# Redesigning a minibinder for an Activator of Hsp90 ATPase homologue domain

The target was Activator of Hsp90 ATPase homologue 1/2-like C-terminal domain-containing protein.

Target sequence: MITVQTQVNAPLETVWEYWTNPKHVLHWNHASADWHTTKATNQLELHGTFCYTMAAKDGSFSFDFGGQYTLINPQKNLHFTLADHRTVQIAFENTPNGVIITETFEPENQNSHELQQAGWQAILDNFKKYTEQTQN

Starting binder: MSFQEQMDEAMRAAERLQRSLPNERARERLRRMMDIVVAYFTFATAADVSSFLDFLDHQLDEFEELMSDRDFRVLRRIIRRFQFFVSNL

Co-folded model of the target and the binder:
Amino acid sequence: MITVQTQVNAPLETVWEYWTNPKHVLHWNHASADWHTTKATNQLELHGTFCYTMAAKDGSFSFDFGGQYTLINPQKNLHFTLADHRTVQIAFENTPNGVIITETFEPENQNSHELQQAGWQAILDNFKKYTEQTQN
Amino acid sequence: MSFQEQMDEAMRAAERLQRSLPNERARERLRRMMDIVVAYFTFATAADVSSFLDFLDHQLDEFEELMSDRDFRVLRRIIRRFQFFVSNL
Repeated sequence: MITVQTQVNAPLETVWEYWTNPKHVLHWNHASADWHTTKATNQLELHGTFCYTMAAKDGSFSFDFGGQYTLINPQKNLHFTLADHRTVQIAFENTPNGVIITETFEPENQNSHELQQAGWQAILDNFKKYTEQTQN
Repeated sequence: MSFQEQMDEAMRAAERLQRSLPNERARERLRRMMDIVVAYFTFATAADVSSFLDFLDHQLDEFEELMSDRDFRVLRRIIRRFQFFVSNL
């Protein structure tokens, strides 16, 4: 299991809304400026599915990132399995200094763990940036 | 050798080739292709396999015009390795 983490200086309700609402996902779900998310859906309920279409801005390639929820504890936890059956657990911890978001995911077997961790961390850092800039 | 070790070897070979290419356009395009390969294996699903294989075939066509015959043969071998890994997911 690989873990990435950030701390978002925003109210828990805002963090949860921006994490789970597709209209916000479109803006933060990319690891670098070379990518963007062109479509997002999220059926936020037990056994519901989500699907984010991630595309290179040069138009050369796009793919879907998606999964199915196995646990939803509103504003506290999301557990889901990816389409390839890898497990992901997300925890939201409200603290006096902001919301700590921890993602723990099962690695795939092709890329190094360092590359995978860097990719997941970069998206999480972009979520922090987007949320802190967009709230209010 | 494990799949991960073979993938690491292919990635390192691509990085060495990328650094050695004299043409900046070729270097940048190889960098972009490698970014897509990493993103695909990290985030994509089995549903995208056919489109990813088509993407890799298209890269071969584009790169043939951007580099020497020697460098292209190295790159083609690397891309065939990625195609093999995807086909055996």

Every structure and outcome here was computed, and none was confirmed by experiment.

## Round 1: T42N

Binder Thr42, in helix 2, lay against target Gln116 and hydrogen-bonded to Asn111 and, through its backbone, Arg86. Once T42N was adopted, the binder was predicted to bind much more tightly, and this became the baseline.

Asn42 gave up target Asn111, kept Arg86, and added hydrogen bonds to Trp120 and the Gln116 backbone. Its amide, which both donates and accepts hydrogen bonds, probably suited this site better than threonine's shorter reach.

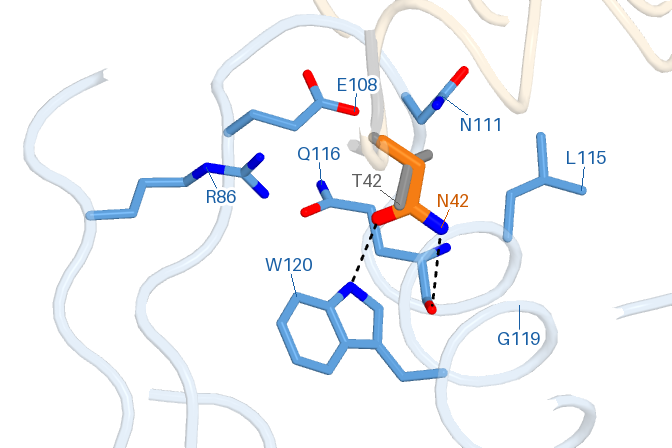
T42N (old side chain gray, new orange) among target residues in blue, including Arg86, Asn111, Gln116 and Trp120. Only one of the repeated predictions is pictured each time, with dashes for its possible hydrogen bonds; some don't hold up in repeat predictions, and the text doesn't count them.

## Round 2: V38A, A39G, F43W and F85Y

In helix 2, Val38 engaged target Asn111 and Leu115, Ala39 met Trp35 and Phe63, and Phe43 nestled among Phe63, Phe65, Gly119, Trp120 and Ile123. Binder Phe85, in helix 4, grazed target Gln110. When these swaps entered the baseline, predicted binding weakened sharply.

Trp43 additionally reached target Ala31 and Met54, but binder positions 38, 39 and 85 lost most or all contact. Stripping nonpolar surface may have outweighed the larger ring, and glycine can also destabilize a helix.

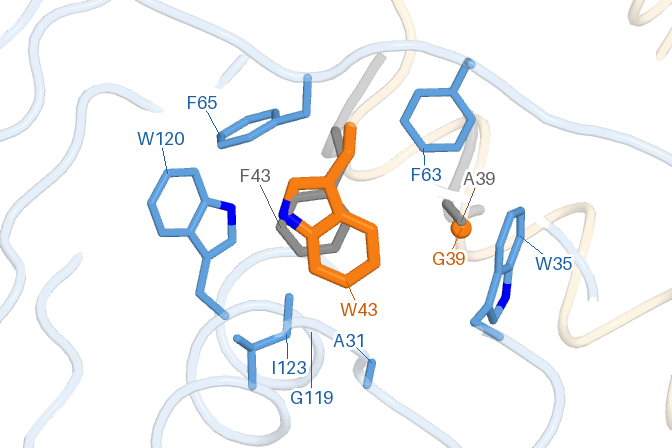
F43W and A39G with target Trp35, Phe63, Phe65 and Trp120.

## Round 3: R32Y

Binder Arg32, in helix 2, only brushed target Asp58. What R32Y produced was far weaker predicted binding.

Tyr32 rested against target Asp34 and Asp58 and hydrogen-bonded to the latter, so its contacts do not explain the drop. A bulky ring may fit poorly between these acids, and binder Asp35 also lost its hydrogen bond to target Trp35.

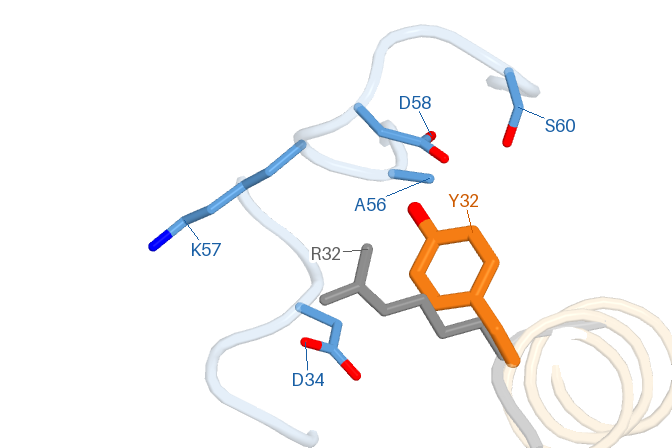
R32Y beside target Asp34 and Asp58.

## Round 4: N23D, I36T, A39I and Y40F

Binder Asn23 sat in a loop without lasting target contact. Along helix 2, Ile36 touched target Trp35 and Phe61, Ala39 touched Trp35 and Phe63, and Tyr40 touched Phe61. The modeled complex suggested that these swaps tightened binding, and all four joined the baseline.

Asp23 stayed clear, Thr36 and Phe40 kept their partners, and Ile39 also reached target Ala31. Fuller packing by isoleucine is a plausible reason, though no swap was isolated.

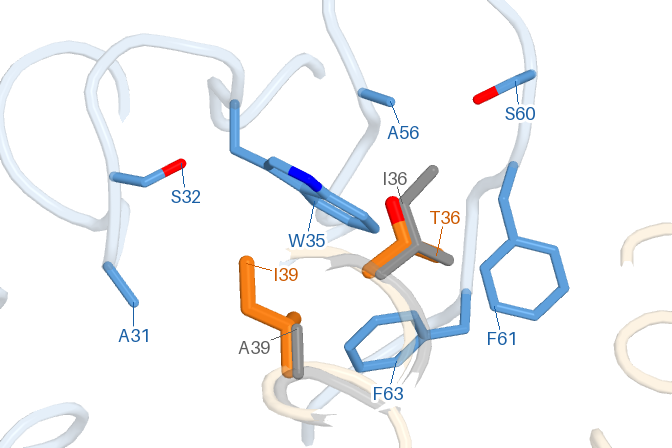
A39I and I36T with target Ala31, Trp35, Phe61 and Phe63.

## Round 5: M7N

Binder Met7, in helix 1, leaned on target Gln110. With M7N in place, the binder was predicted to bind about as before, so Met7 stayed.

Asn7 kept the contact and added a hydrogen bond to that residue's backbone. Polar groups must shed water to pair up, which may have cancelled any benefit.

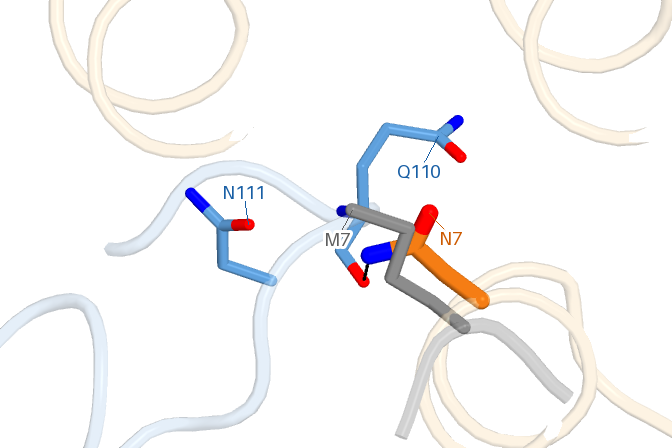
M7N next to target Gln110 and Asn111.

## Round 6: Q4S, F40Y, F43T and F85H

Binder Gln4, in helix 1, touched target Gln110 and hydrogen-bonded to the Asn111 backbone. Phe40 met target Phe61, Phe43 occupied the pocket of Met54, Phe63, Phe65, Trp120 and Ile123, and Phe85 skimmed Gln110. When these swaps were introduced, predicted binding fell steeply.

Tyr40 kept its partner and His85 bonded to the target's Gln110 backbone, but Ser4 lost its hydrogen bond. Thr43 reached only target Phe63 and Phe65, making an underfilled hydrophobic pocket the leading suspect.

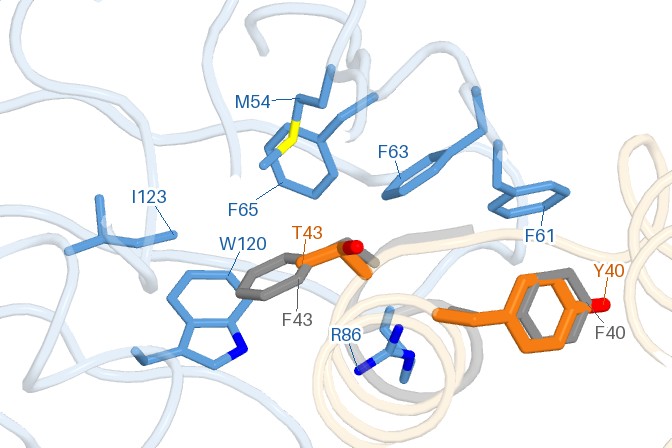
F43T and F40Y with target Phe61, Phe63, Phe65 and Trp120.

## Round 7: R31K, T36G and F43L

Binder Arg31, in helix 2, formed a salt bridge with target Asp34, Thr36 touched Trp35 and Phe61, and Phe43 filled its pocket. The result was much weaker predicted binding.

Lys31 lost the bridge despite keeping the charge, Gly36 hardly reached target Trp35, and Leu43 fell short of Ile123. Each shorter side chain could have contributed.

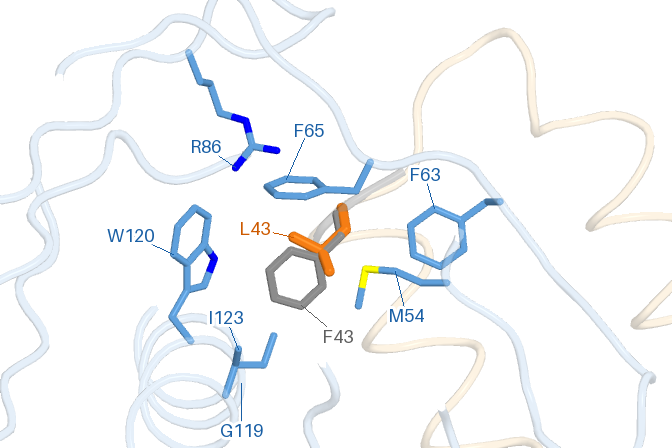
F43L among target Met54, Phe63, Phe65, Trp120 and Ile123.

## Round 8: A44G, Q59K and F85Y

Binder Ala44, in the loop after helix 2, rested on target Phe63. Gln59, in helix 3, had no stable partner, and Phe85 grazed target Gln110. The model suggested that these swaps loosened binding greatly.

Gly44 kept only faint contact, while Lys59 and Tyr85 made nothing lasting. Binder Arg32 also switched its salt bridge from target Asp58 to Asp34. These modest changes do not clearly account for so large a loss.

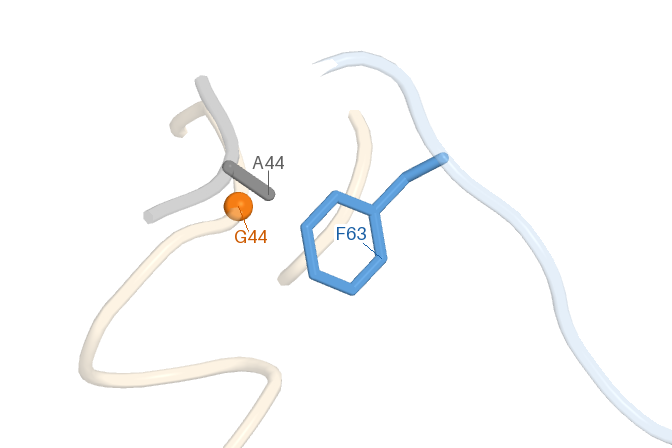
A44G beside target Phe63.

## Round 9: R32K, A44G, D69R and F85I

Binder Arg32 touched target Asp34 and formed a salt bridge with Asp58, Ala44 met Phe63, and Phe85 brushed Gln110. Asp69, in helix 4, made no persistent contact. Once these swaps were made, the binder was expected to bind about as before, and none was kept.

Lys32 and Gly44 largely let go, Arg69 stayed clear, and Ile85 settled against target Gln110. Glycine at 44 was tolerable here, casting suspicion on round 8's other swaps, although gains and losses may have cancelled.

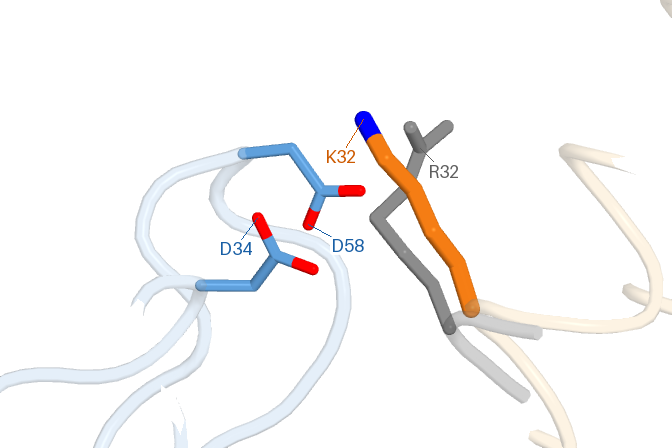
R32K near target Asp34 and Asp58.

## Round 10: R31E, R32M and I39L

Binder Arg31 and Arg32 paired with target Asp34 and Asp58 respectively, while Ile39 contacted Ala31, Trp35 and Phe63. When the three swaps entered the baseline, predicted binding weakened.

Both salt bridges vanished, though Met32 still touched the acids, and Leu39 missed target Ala31. Losing positive charge beside an acidic loop probably hurt, as may leucine's different branching.

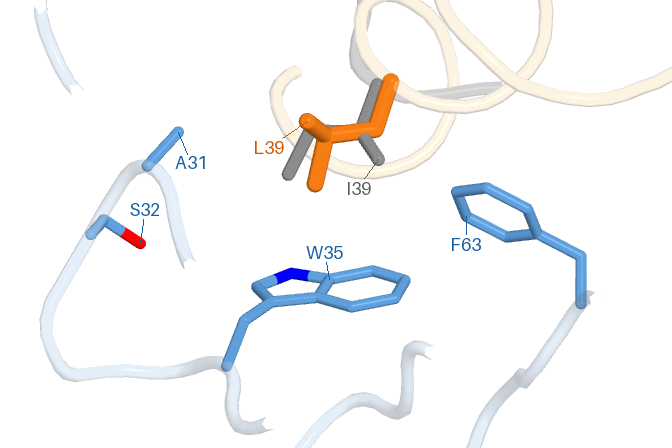
I39L with target Ala31, Trp35 and Phe63.

## Round 11: Q4L, A44R and F55V

Binder Gln4 touched target Gln110 and bonded to the Asn111 backbone, Ala44 rested on Phe63, and Phe55, in helix 3, covered Ser60 and Phe61. What these swaps produced was a large drop in predicted binding.

Leu4 touched both partners but could offer no side-chain hydrogen bond. Arg44 left target Phe63 for a salt bridge with Glu108, and Val55 lost Ser60. The new bridge apparently could not repay the combined losses.

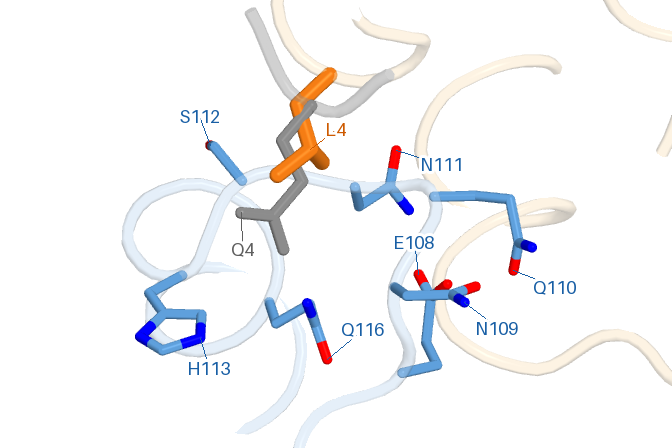
Q4L beside target Asn109, Gln110 and Asn111.

## Round 12: Q4T, F55Y and F85I

Binder Gln4 again started against target Gln110 and Asn111, Phe55 against Ser60 and Phe61, and Phe85 at the fringe of Gln110. The modeled complex pointed to tighter binding, and all three swaps joined the baseline.

Thr4 hydrogen-bonded to the backbone of target Asn109, using both its side chain and its own backbone. Tyr55 kept its partners and Ile85 lay against target Gln110. A closer fit to this target loop may explain the gain, but the credit cannot be divided.

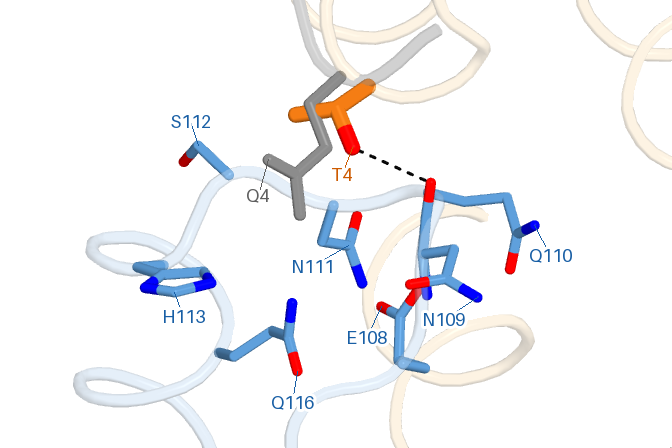
Q4T along the target loop containing Asn109, Gln110 and Asn111.

## Round 13: F3Y, R31E, D35S and F43L

Binder Phe3, in helix 1, grazed target Asn109 and Gln110, and Arg31 paired with Asp34. Binder Asp35, in helix 2, hydrogen-bonded to target Ser32 but sat near the like-charged Asp34, while Phe43 held its pocket. With these swaps adopted, the binder was predicted to bind more loosely.

Tyr3 changed little, Glu31 and Ser35 disengaged, and Leu43 again missed target Ile123. Any relief from removing the binder's Asp35 charge was seemingly outweighed.

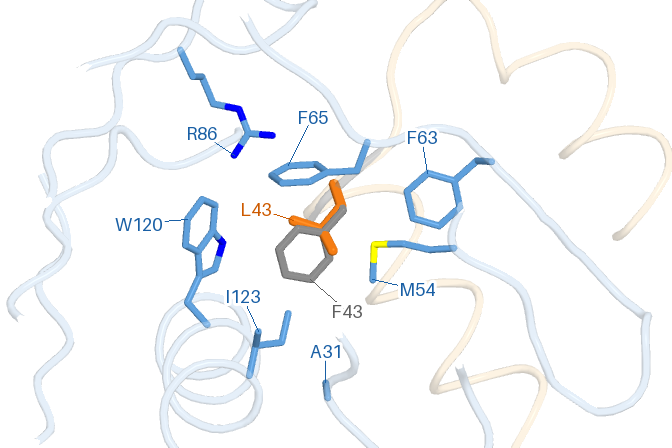
F43L with target Met54, Phe63, Phe65, Trp120 and Ile123.

## Round 14: T36M, I39F and T45Y

Binder Thr36 met target Trp35 and Phe61, Ile39 met Ala31, Trp35 and Phe63, and the loop residue Thr45 touched Ala83. When these swaps were introduced, predicted binding weakened severely.

Met36 kept its partners, and Tyr45 added target Phe65 and a hydrogen bond to the Gly66 backbone. However, Phe39 lost target Phe63 and binder Phe43 lost Met54, suggesting that the extra bulk disturbed the central packing.

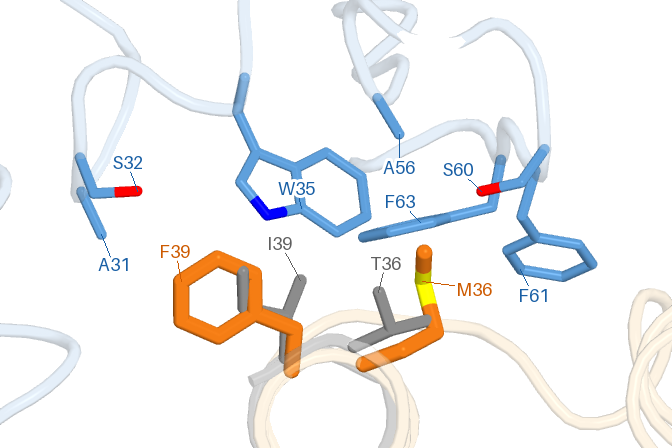
I39F and T36M with target Ala31, Trp35, Phe61 and Phe63.

## Round 15: F3Y, F43Y and A44R

Binder Phe3 skimmed target Asn109 and Gln110, Phe43 sat in its pocket, and Ala44 touched Phe63. Together, the swaps gave weaker predicted binding.

Tyr3 remained peripheral, while Tyr43 kept the pocket contacts and bonded to the backbone of target Gly119 and Trp120. Arg44 engaged target Glu108 and Gln110 but left Phe63 and approached the like-charged Arg86. That repulsion, or binder Asn42 losing its bond to target Trp120, may have offset the additions.

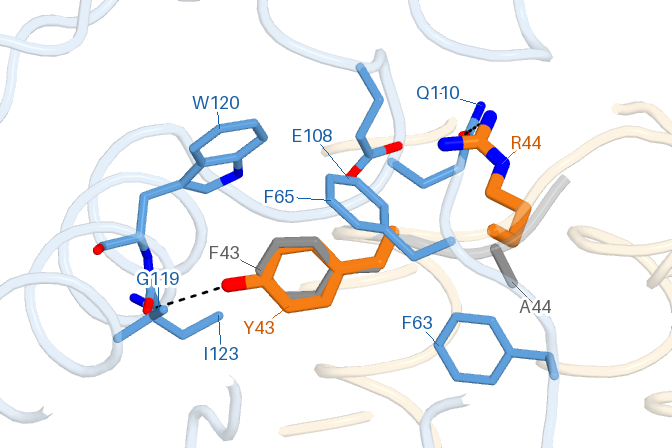
F43Y and A44R with target Phe63, Glu108, Gln110, Gly119 and Trp120.

## Round 16: T4N, M7A, R31K and D48N

Binder Thr4 bonded to the target's Asn109 backbone, Met7 touched Gln110 and Asn111, and Arg31 paired with Asp34. Asp48, in helix 3, lay against target Phe63. The model indicated that these swaps loosened binding.

Asn48 kept its contact, but Asn4 lost the backbone-to-backbone bond, Ala7 no longer reached target Asn111, and Lys31 again dropped the salt bridge. Small losses probably added up.

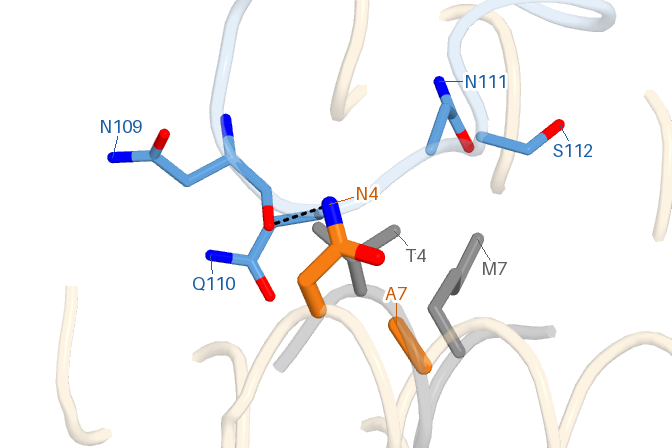
T4N and M7A beside target Asn109, Gln110 and Asn111.

## Round 17: V38L, A44Y and I85Q

Binder Val38 touched target Leu115 and bonded through its backbone to Asn111, Ala44 met Phe63, and Ile85 met Gln110. Once these swaps were made, the binder was predicted to hold the target more loosely.

Gln85 gained a hydrogen bond to target Gln110, but Leu38 kept only Leu115 and Tyr44 found little purchase. Binder positions 4, 38 and 42 lost backbone hydrogen bonds, hinting that larger side chains had nudged the binder out of place.

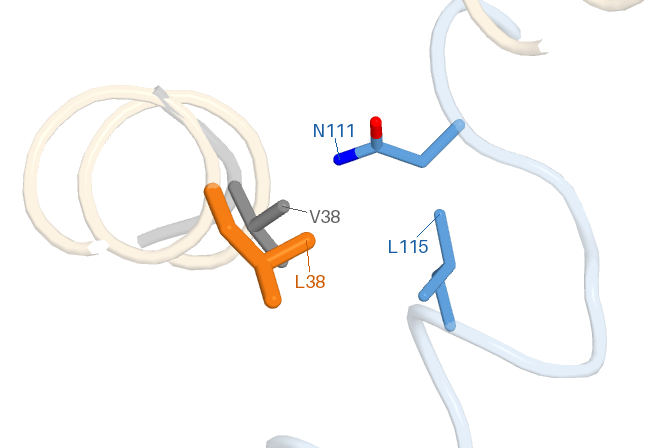
V38L with target Asn111 and Leu115.

## The final design

The best design overall came from round 12 and carried Q4T, N23D, I36T, A39I, Y40F, T42N, F55Y and F85I. Its interface was confidently modeled, and its predicted binding was far stronger than the starting binder's.

Final binder: MSFTEQMDEAMRAAERLQRSLPDERARERLRRMMDTVVIFFNFATAADVSSFLDYLDHQLDEFEELMSDRDFRVLRRIIRRFQFIVSNL

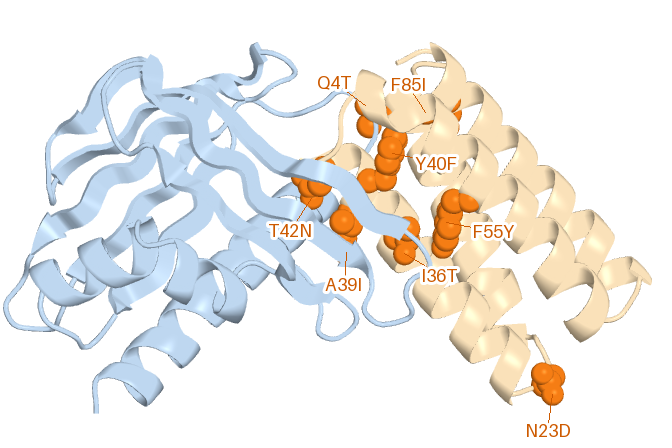
The whole final complex, with the target pale blue, the binder pale orange and the changed side chains as orange spheres.

## What this target wants

The predictions favor a hydrophobic center built on binder helix 2. Phe43 filled the pocket of target Met54, Phe63, Phe65, Trp120 and Ile123, and Ile39 spanned Ala31, Trp35 and Phe63. Binder Thr36 and aromatic rings at 40, 52 and 55 covered target Phe61, while Val38 met Leu115.

Around that center, they favor well-placed polar groups. Asparagine at binder position 42, which bonded to target Trp120, was the only gain traced to a single swap. The best design also had Thr4 at the target's Asn109 backbone, Ile85 against Gln110, and arginines at 31 and 32 facing Asp34 and Asp58.

The predictions disfavor tyrosine at binder position 32. Less certainly, since these came in groups, they disfavor replacing Arg31, Ile39 or Phe43, glycine in helix 2, bulk at 44 and tyrosine at 85. Extra hydrogen bonds alone were a poor guide, so the better bet is to add them where the existing packing survives.